A tyrosine on one of the target's helices, offering both an aromatic face and a hydrogen-bonding hydroxyl, was the most distinctive residue of the site. The target was a bacterial calcineurin-like phosphoesterase domain-containing protein, and the binder a helical miniprotein of 63 residues.

Target sequence: MGQAKPYILRLCLGIFLSGWIFPQDKTLYILHTNNTNGALENCYCPDHPFGSVEKRTVFISEFLNKHSNVILLDAGDIFTMTHQDFKDSLMAEAYRLLPYDAILPGDQELMMDPNEINRLFDTMGIHVVATNITVAGIESLLVSHIVERDGLKIAILGIMDPYAVKYYSPELINHIQLEDPIVAVKKTMKKLTDQVDIFVLLTHQGADLDFEMAEKIDGLHLIVGSHSQSAIEKPEEVNGTLIVQAGKEGYYVGIAELIIKGKEVVGKTGRIDTMRLDMPDNPSVMNMIHEYEKKTGRINHQKLKLKAKK

Starting binder sequence: SMTEQYDEMYIEIKIAWNNGDISEKDYYELLDKLIAMLPMPEEEFQKELKKLKEDLAERAARR

This is the structural model for those sequences.
Amino acid sequence: MGQAKPYILRLCLGIFLSGWIFPQDKTLYILHTNNTNGALENCYCPDHPFGSVEKRTVFISEFLNKHSNVILLDAGDIFTMTHQDFKDSLMAEAYRLLPYDAILPGDQELMMDPNEINRLFDTMGIHVVATNITVAGIESLLVSHIVERDGLKIAILGIMDPYAVKYYSPELINHIQLEDPIVAVKKTMKKLTDQVDIFVLLTHQGADLDFEMAEKIDGLHLIVGSHSQSAIEKPEEVNGTLIVQAGKEGYYVGIAELIIKGKEVVGKTGRIDTMRLDMPDNPSVMNMIHEYEKKTGRINHQKLKLKAKK
Amino acid sequence: SMTEQYDEMYIEIKIAWNNGDISEKDYYELLDKLIAMLPMPEEEFQKELKKLKEDLAERAARR
């Protein structure tokens, strides 16, 4: 009676109390990219030793093997500035290899012919969010997208800076309907406030306007920025909103960590991880790079020089 | 067309900013000059386009 009873009771209480009294905080990871600018790879220059999508695809795959509760986002300017149709098609195929939960169209997407950008979006197979913009001929733009991770509901919103859009050619502007970004975000958040636990905003306006927006909007947890191509190594909170941005041209993957207790965000941190040239290459992306080289006759002389030294 | 040339010049200015050849202030000043060309007839547009390309090159050289 004595030892068997106390042993069983202590074990049961220990397991029960450990499970109920000391709830373990959990981490929501938000991996983010921006302003890839059509870079399937980079120059392999000694003074700018960065990879791009050929490294990103392996890095993210390995991250997903080690961590659960991961959201993957892109804040736009995915495609080439020069609208190179063939390279942009290869980039869309490369993005299809990645489990992006949502993307925001940037300048480079919005300035494309609607038929071309529709084809690229269809190839990627990724949800496209644009809370403050509609475009005639692009029906795939979502006001918001909701992702569920481990019982948490995360709303993904996206805005484009109306000031940037004013410089588009008149033919493009005539097909674009704009709402004030702050008005559109607040309106959408009000509709969703009882349905979701976490608000994440993709922006294409630059870091300075991201800080200003965070001051004006309560209840945002994270802004994932773009346009200014800022490499924010030590992200800061503004009015409770963490503001992140991962540079340009695939140099970095940003990693935001939200620490969750119950359904509440109790901590926020972020960093950017470098796509190092010594990281593994994705074979499918390398095949795409070879197809591009074959089609165009372009040669990456610095990469060839570096590989010849091996 | 003038529309294609407008878009090409926009892209040139954006590339210059992306490469660090011009400042953000230069970027928006050059874009303001570009958008002001939209109502111009073609001959005036071509003259202003040439000036704008030269202005971009001069700003990039000073940086």
């Amino acid at each position: 009676m004595g030892q068997a009873k106390p042993y069983i009771l202590r074990l049961c209480l220990g397991i029960f109390l450990s499970g109920w009294i000391f709830p373990q905080d959990k981490t929501l990871y938000i991996l983010h990219t921006n302003n890839t600018n059509g870079a399937l790879e980079n120059c392999y220059c000694p003074d700018h030793p960065f990879g791009s999508v050929e490294k990103r695809t392996v890095f993210i795959s390995e991250f997903l093997n080690k961590h659960s509760n991961v959201i993957l986002l892109d804040a736009g300017d995915i495609f080439t500035m020069t609208h190179q149709d063939f390279k942009d098609s290869l980039m869309a195929e490369a993005y299809r290899l990645l489990p992006y939960d949502a993307i925001l169209p940037g300048d480079q997407e919005l300035m494309m012919d609607p038929n071309e950008i529709n084809r690229l979006f269809d190839t990627m197979g990724i949800h496209v969010v644009a809370t403050n913009i509609t475009v005639a001929g692009i029906e795939s733009l979502l006001v918001s997208h909701i992702v569920e991770r481990d019982g948490l509901k995360i709303a993904i919103l996206g805005i484009m800076d109306p000031y940037a859009v004013k410089y588009y050619s008149p033919e493009l502007i005539n097909h674009i309907q704009l709402e004030d970004p702050i008005v559109a975000v607040k309106k959408t958040m009000k509709k969703l406030t009882d349905q979701v636990d976490i608000f994440v905003l993709l922006t294409h306006q630059g870091a300075d306007l991201d800080f200003e927006m965070a001051e004006k909007i309560d209840g945002l947890h994270l802004i994932v920025g773009s346009h200014s191509q800022s490499a924010i190594e030590k992200p800061e909170e503004v009015n409770g909103t963490l503001i992140v941005q991962a540079g340009k041209e695939g140099y970095y993957v940003g990693i935001a960590e939200l620490i969750i207790k119950g359904k509440e965000v109790v901590g926020k941190t972020g960093r950017i991880d470098t796509m190092r040239l010594d990281m593994p290459d994705n074979p499918s992306v390398m095949n795409m790079i070879h197809e591009y080289e074959k089609k165009t006759g372009r040669i990456n002389h610095q990469k060839l020089k570096l590989k010849a030294k091996k | 067309s003038m529309t294609e040339q407008y878009d090409e010049m926009y892209i040139e200015i954006k590339i210059a900013w992306n490469n660090g050849d011009i400042s953000e202030k230069d970027y928006y000043e050059l874009l303001d000059k570009l958008i002001a060309m939209l109502p111009m007839p073609e001959e005036e547009f071509q003259k202003e386009l040439k000036k704008l390309k030269e202005d971009l090159a001069e700003r990039a050289a000073r940086r």

All structures and binding outcomes described here were predicted, and none was measured.

That tyrosine, Tyr167, met the binder's first two helices. The first helix also reached target Met81 and an acidic pair, Asp77 and Asp107.

The variant Tyr28Phe/Asp32Phe altered the binder's second helix. Tyr28 had rested on target Tyr163 and Tyr167 and hydrogen-bonded to His227, while Asp32 had hydrogen-bonded to target Tyr167. It scored far below the starting design. The binder shifted and neither phenylalanine made much contact, suggesting that one or both hydrogen bonds had positioned the helix.

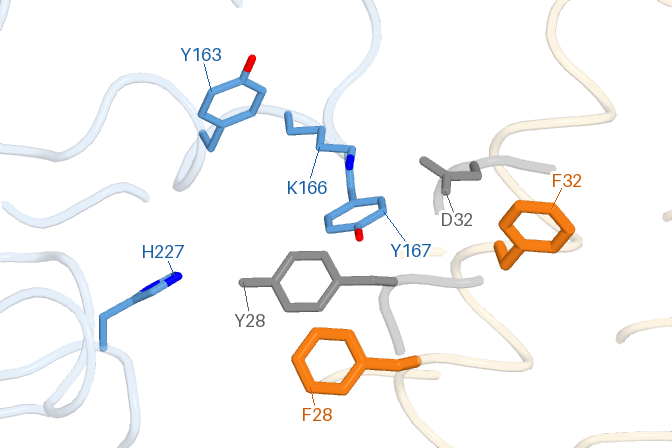
Tyr28Phe/Asp32Phe near target Tyr163, Tyr167 and His227, with old side chains gray, new ones orange and target residues blue. Throughout, dashed lines are the polar contacts of just the one model drawn; some don't hold up in repeat predictions, and the text doesn't count them.

In Asp7Thr/Trp17Phe/Glu24Phe, Asp7 had grazed target Ser169, Trp17 had lain against target His227, and Glu24 had lacked a stable partner. Predicted affinity increased, and this variant became the current lead. Thr7 remained peripheral, but Phe17 met target Ser228 and Gln229, and Phe24 covered target His227 and Ser228. The two rings plausibly filled this patch better, although no swap was tested alone.

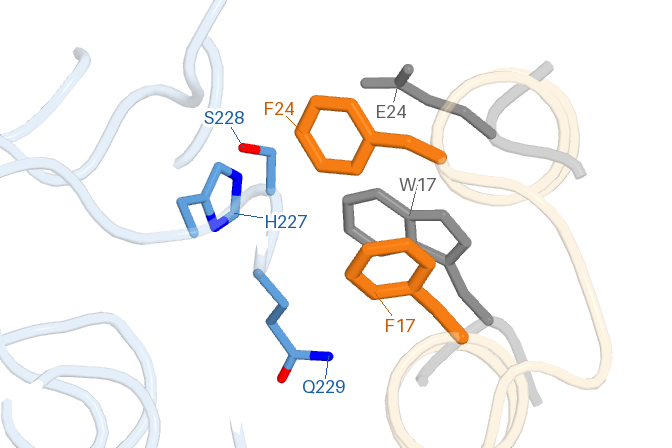
Trp17Phe/Glu24Phe beside target His227, Ser228 and Gln229.

Phe17Leu/Leu31Phe/Asp32Pro replaced the new ring on target Ser228 and Gln229, along with two neighbors of target Tyr167. The calculation strongly disfavored it. Phe31 still reached that tyrosine, but Leu17 and Pro32 only brushed the target, and binder Tyr28 lost its hydrogen bond. Reduced packing and helix distortion by proline were both possible causes.

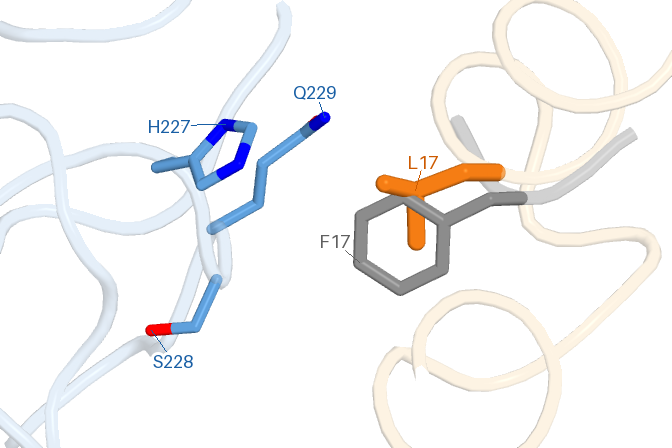
Phe17Leu with target His227, Ser228 and Gln229.

Asn19Arg/Ala57Glu changed a first-helix residue that had skimmed target Lys248 and a third-helix residue with no lasting target contact. The pair was computed to be favorable and was carried forward in the current lead. Arg19 made a backbone hydrogen bond to target Lys248, while binder Tyr10 and Asn18 gained packing against target Met81 and Asn37, respectively. The first helix may have seated better, but the contacts did not explain what either new side chain contributed.

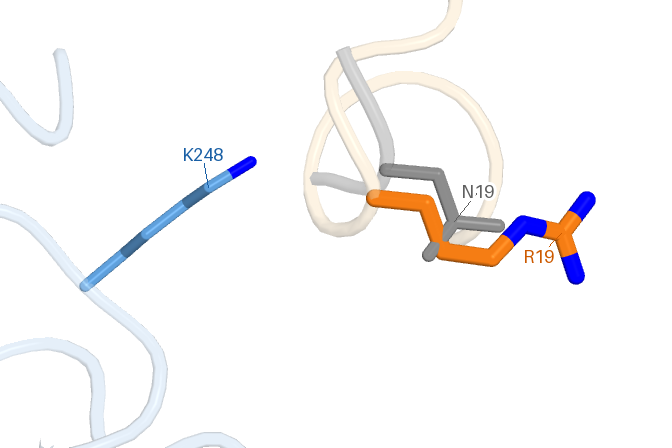
Asn19Arg next to target Lys248.

Lys14Arg/Phe17Leu combined the loss of the ring on target Ser228 and Gln229 with a swap of Lys14, which had formed salt bridges to target Asp77 and Asp107, hydrogen-bonded to Gln108 and touched Met81. Predicted affinity decreased sharply. Arg14 kept the polar contacts, but Leu17 had no steady partner, and binder positions 10, 11 and 14 came away from target Met81. Preserving charge apparently could not make up for lost packing.

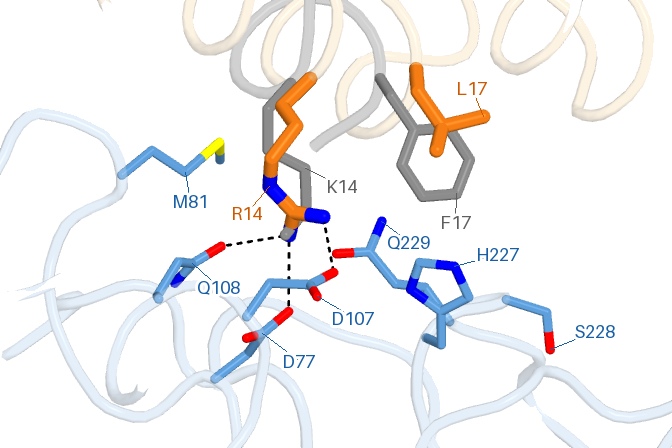
Lys14Arg/Phe17Leu among target Asp77, Met81, Asp107, Ser228 and Gln229.

Lys14Ala/Ile15Val/Asn18Val replaced the salt-bridging lysine, an isoleucine on target Met81, and an asparagine hydrogen-bonded to target Gln108 and Gln229. The variant scored below the current lead. Both valines lay against target Met81, and Val18 kept a backbone bond to target Lys248. The missing salt bridges and side-chain hydrogen bonds were the likely cost.

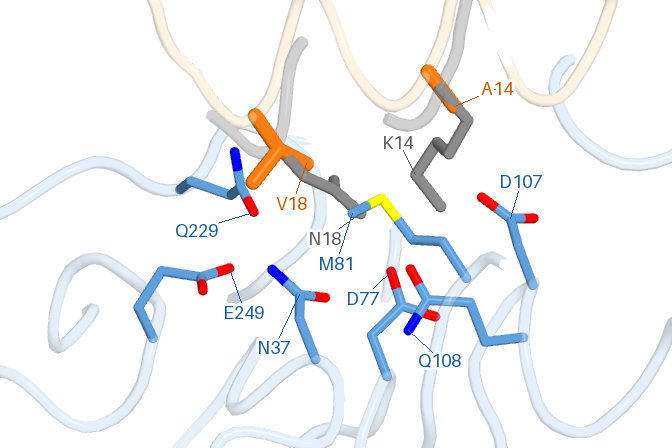
Lys14Ala/Asn18Val with target Asp77, Met81, Asp107, Gln108 and Gln229.

In Ile11Met/Phe17Leu, the original residues had contacted target Met81 and the Ser228 and Gln229 pair, respectively. This combination was computed to be highly unfavorable. Both replacements made only glancing contacts, and binder Lys14 lost its hydrogen bond to target Gln108. Looser packing may have unsettled the polar contacts nearby.

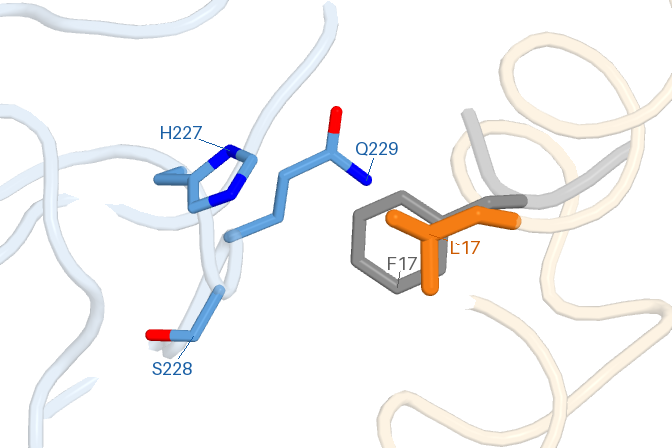
Phe17Leu alongside target His227, Ser228 and Gln229.

Lys14Leu/Asp32Met/Ile35Tyr exchanged the partner of the target's acidic pair, the aspartate bonded to target Tyr167, and an isoleucine resting on target Lys166 and Tyr167. It scored far below the current lead. The binder could not be placed reliably, so no new contacts could be read; removing polar anchors from both helices was a plausible cause.

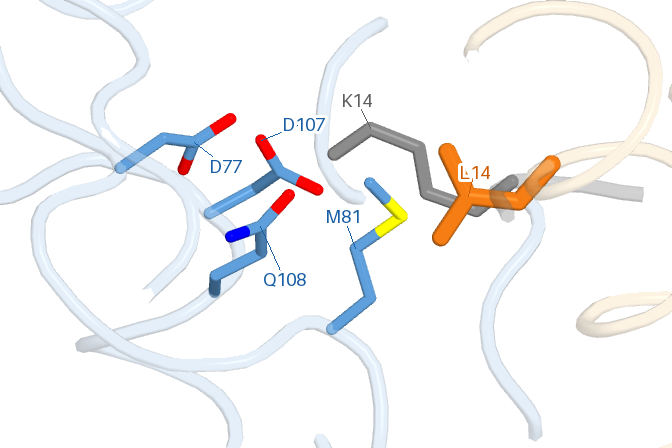
Lys14Leu with target Asp77, Met81, Asp107 and Gln108.

Tyr6Phe/Leu31Tyr concerned target Tyr167, whose backbone had hydrogen-bonded to binder Tyr6 and against which binder Leu31 had packed. Predicted affinity was essentially unchanged, and the current lead was retained. Phe6 touched the tyrosine without that bond, while Tyr31 hydrogen-bonded to the target backbone at Tyr163, Ala164, Lys166 and Tyr167. These gains may have been offset by the lost bond and reduced packing at binder Tyr10 and Phe24.

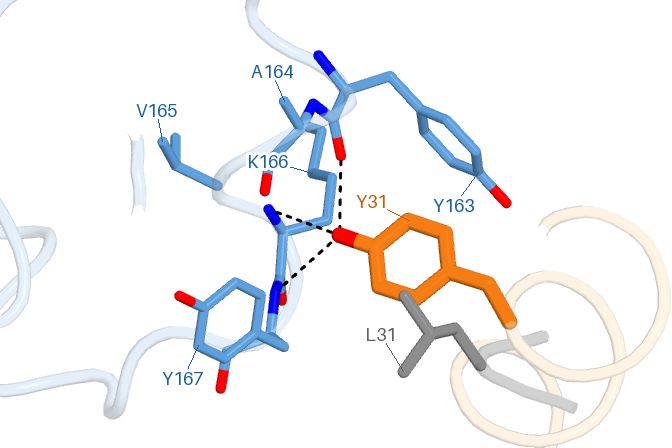
Leu31Tyr beside target Tyr163 through Tyr167.

Phe17Val/Leu31Met replaced side chains lying against target Ser228 and Gln229 and against target Tyr167, respectively. The variant was disfavored by the calculation. Met31 preserved the tyrosine contact, whereas Val17 made no consistent contact, probably because it was too short to reach the target loop.

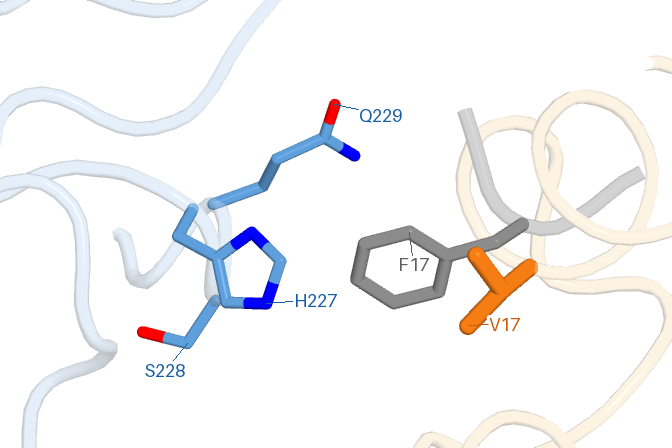
Phe17Val near target His227, Ser228 and Gln229.

In Tyr6Trp/Asn18Ala/Phe24Leu, Tyr6 had bonded to the backbone of target Tyr167, Asn18 had bonded to target Gln108 and Gln229, and Phe24 had covered target Gly206, His227 and Ser228. A large decrease in predicted affinity followed. Trp6 found no stable partner, Ala18 could hydrogen-bond only through its backbone, and Leu24 no longer reached target Gly206. Binder Tyr10 also lost most of its packing, so the damage was probably distributed.

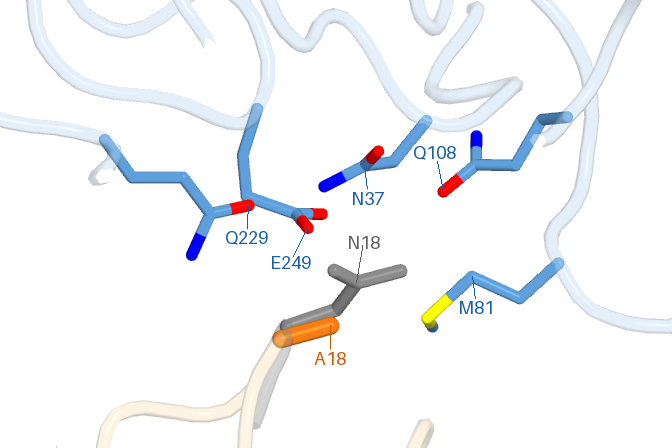
Asn18Ala among target Asn37, Met81, Gln108 and Gln229.

Lys14Arg/Asn18Tyr/Arg19Met altered the binder's links to the target's acidic pair, to Gln108 and Gln229, and to Lys248. The calculation disfavored it heavily. Tyr18 formed hydrogen bonds to target Asp77 and His227, but Arg14 made no salt bridges and Met19 lacked its predecessor's backbone bond. The bulky tyrosine may have competed with arginine for room near the acids.

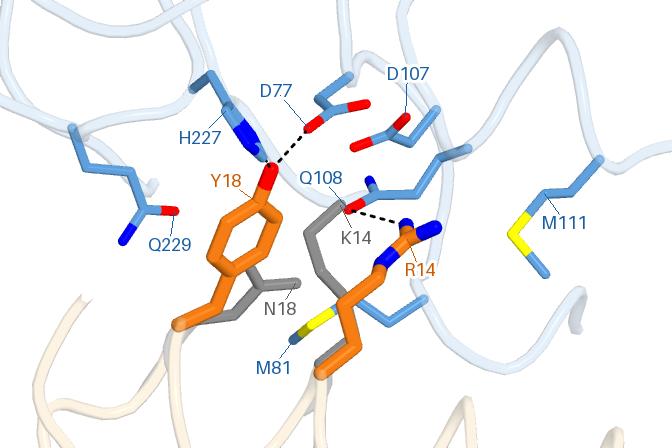
Lys14Arg/Asn18Tyr with target Asp77, Asp107, Gln108 and His227.

Lys14Arg/Gly20Ala/Phe24Met changed the salt-bridging lysine, a loop glycine grazing target Lys248, and the ring over target Gly206, His227 and Ser228. It scored far below the current lead. Ala20 stayed marginal and Met24 retained two of the ring's three partners, but Arg14 only skimmed the site. As in the other Arg14 variants, binder Tyr10 and Ile11 left target Met81, suggesting that the broad guanidinium group fitted less well than lysine's compact amine.

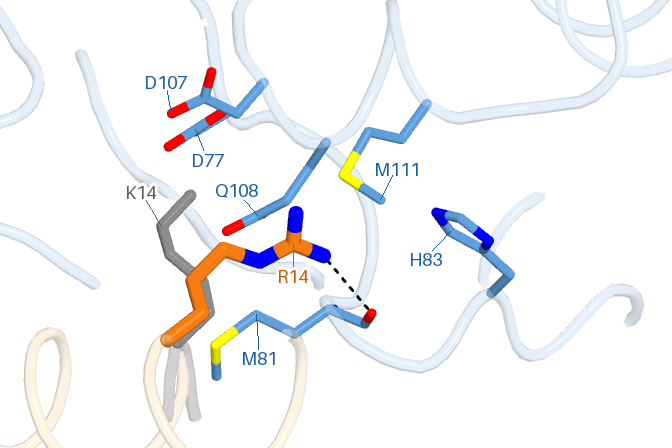
Lys14Arg near target Asp77, Met81, Asp107 and Gln108.

Leu31Ile/Asp32Gln replaced two residues that had packed against target Tyr167, the aspartate also hydrogen-bonding to it. The pair was computed to be very unfavorable. No dependable binding geometry emerged, leaving the cause uncertain. Isoleucine's branching near the backbone, or loss of the carboxylate, may have disturbed the fit around the tyrosine.

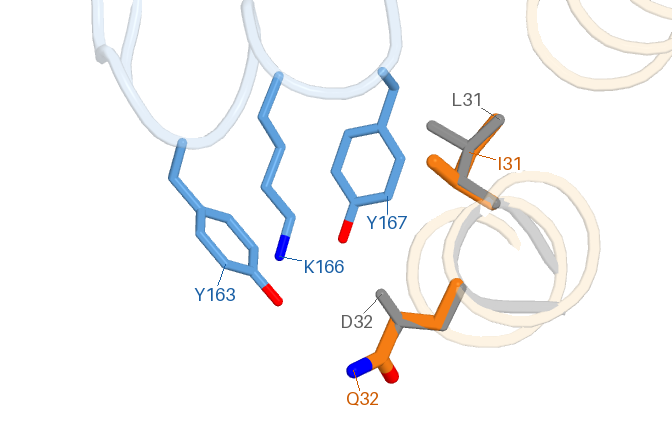
Leu31Ile/Asp32Gln laid onto the earlier design's pose, with target Tyr163, Lys166 and Tyr167.

The best design overall carried Asp7Thr/Trp17Phe/Asn19Arg/Glu24Phe/Ala57Glu. It scored far above the start, and its interface was predicted with confidence.

Final binder sequence: SMTEQYTEMYIEIKIAFNRGDISFKDYYELLDKLIAMLPMPEEEFQKELKKLKEDLEERAARR

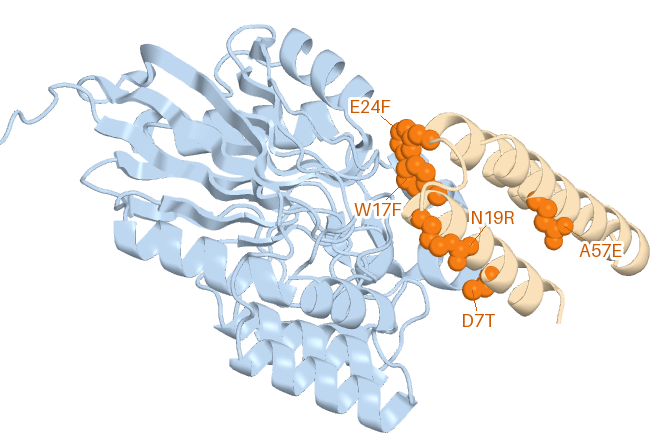
The final complex, with the target pale blue, the binder pale orange and side chains that differ from the start as orange spheres.

On the binder's first helix, the predictions favored lysine at 14 for target Asp77 and Asp107, asparagine at 18 for target Gln108 and Gln229, and hydrophobic packing from Tyr10, Ile11 and Ile15 around target Met81. They favored phenylalanines at binder positions 17 and 24 over the target loop from His227 to Gln229, with a backbone bond from position 19 to target Lys248. Around target Tyr167, the preferred binder combined hydrogen-bonding Tyr28 and Asp32 with nonpolar Leu31 and Ile35, although Tyr31 was tolerated together with Phe6. The calculation disfavored variants with arginine or nonpolar residues at 14, aliphatic replacements for either phenylalanine, or swaps of Asn18, Tyr28 or Asp32. Because every variant combined swaps, each of these positional preferences remained an inference.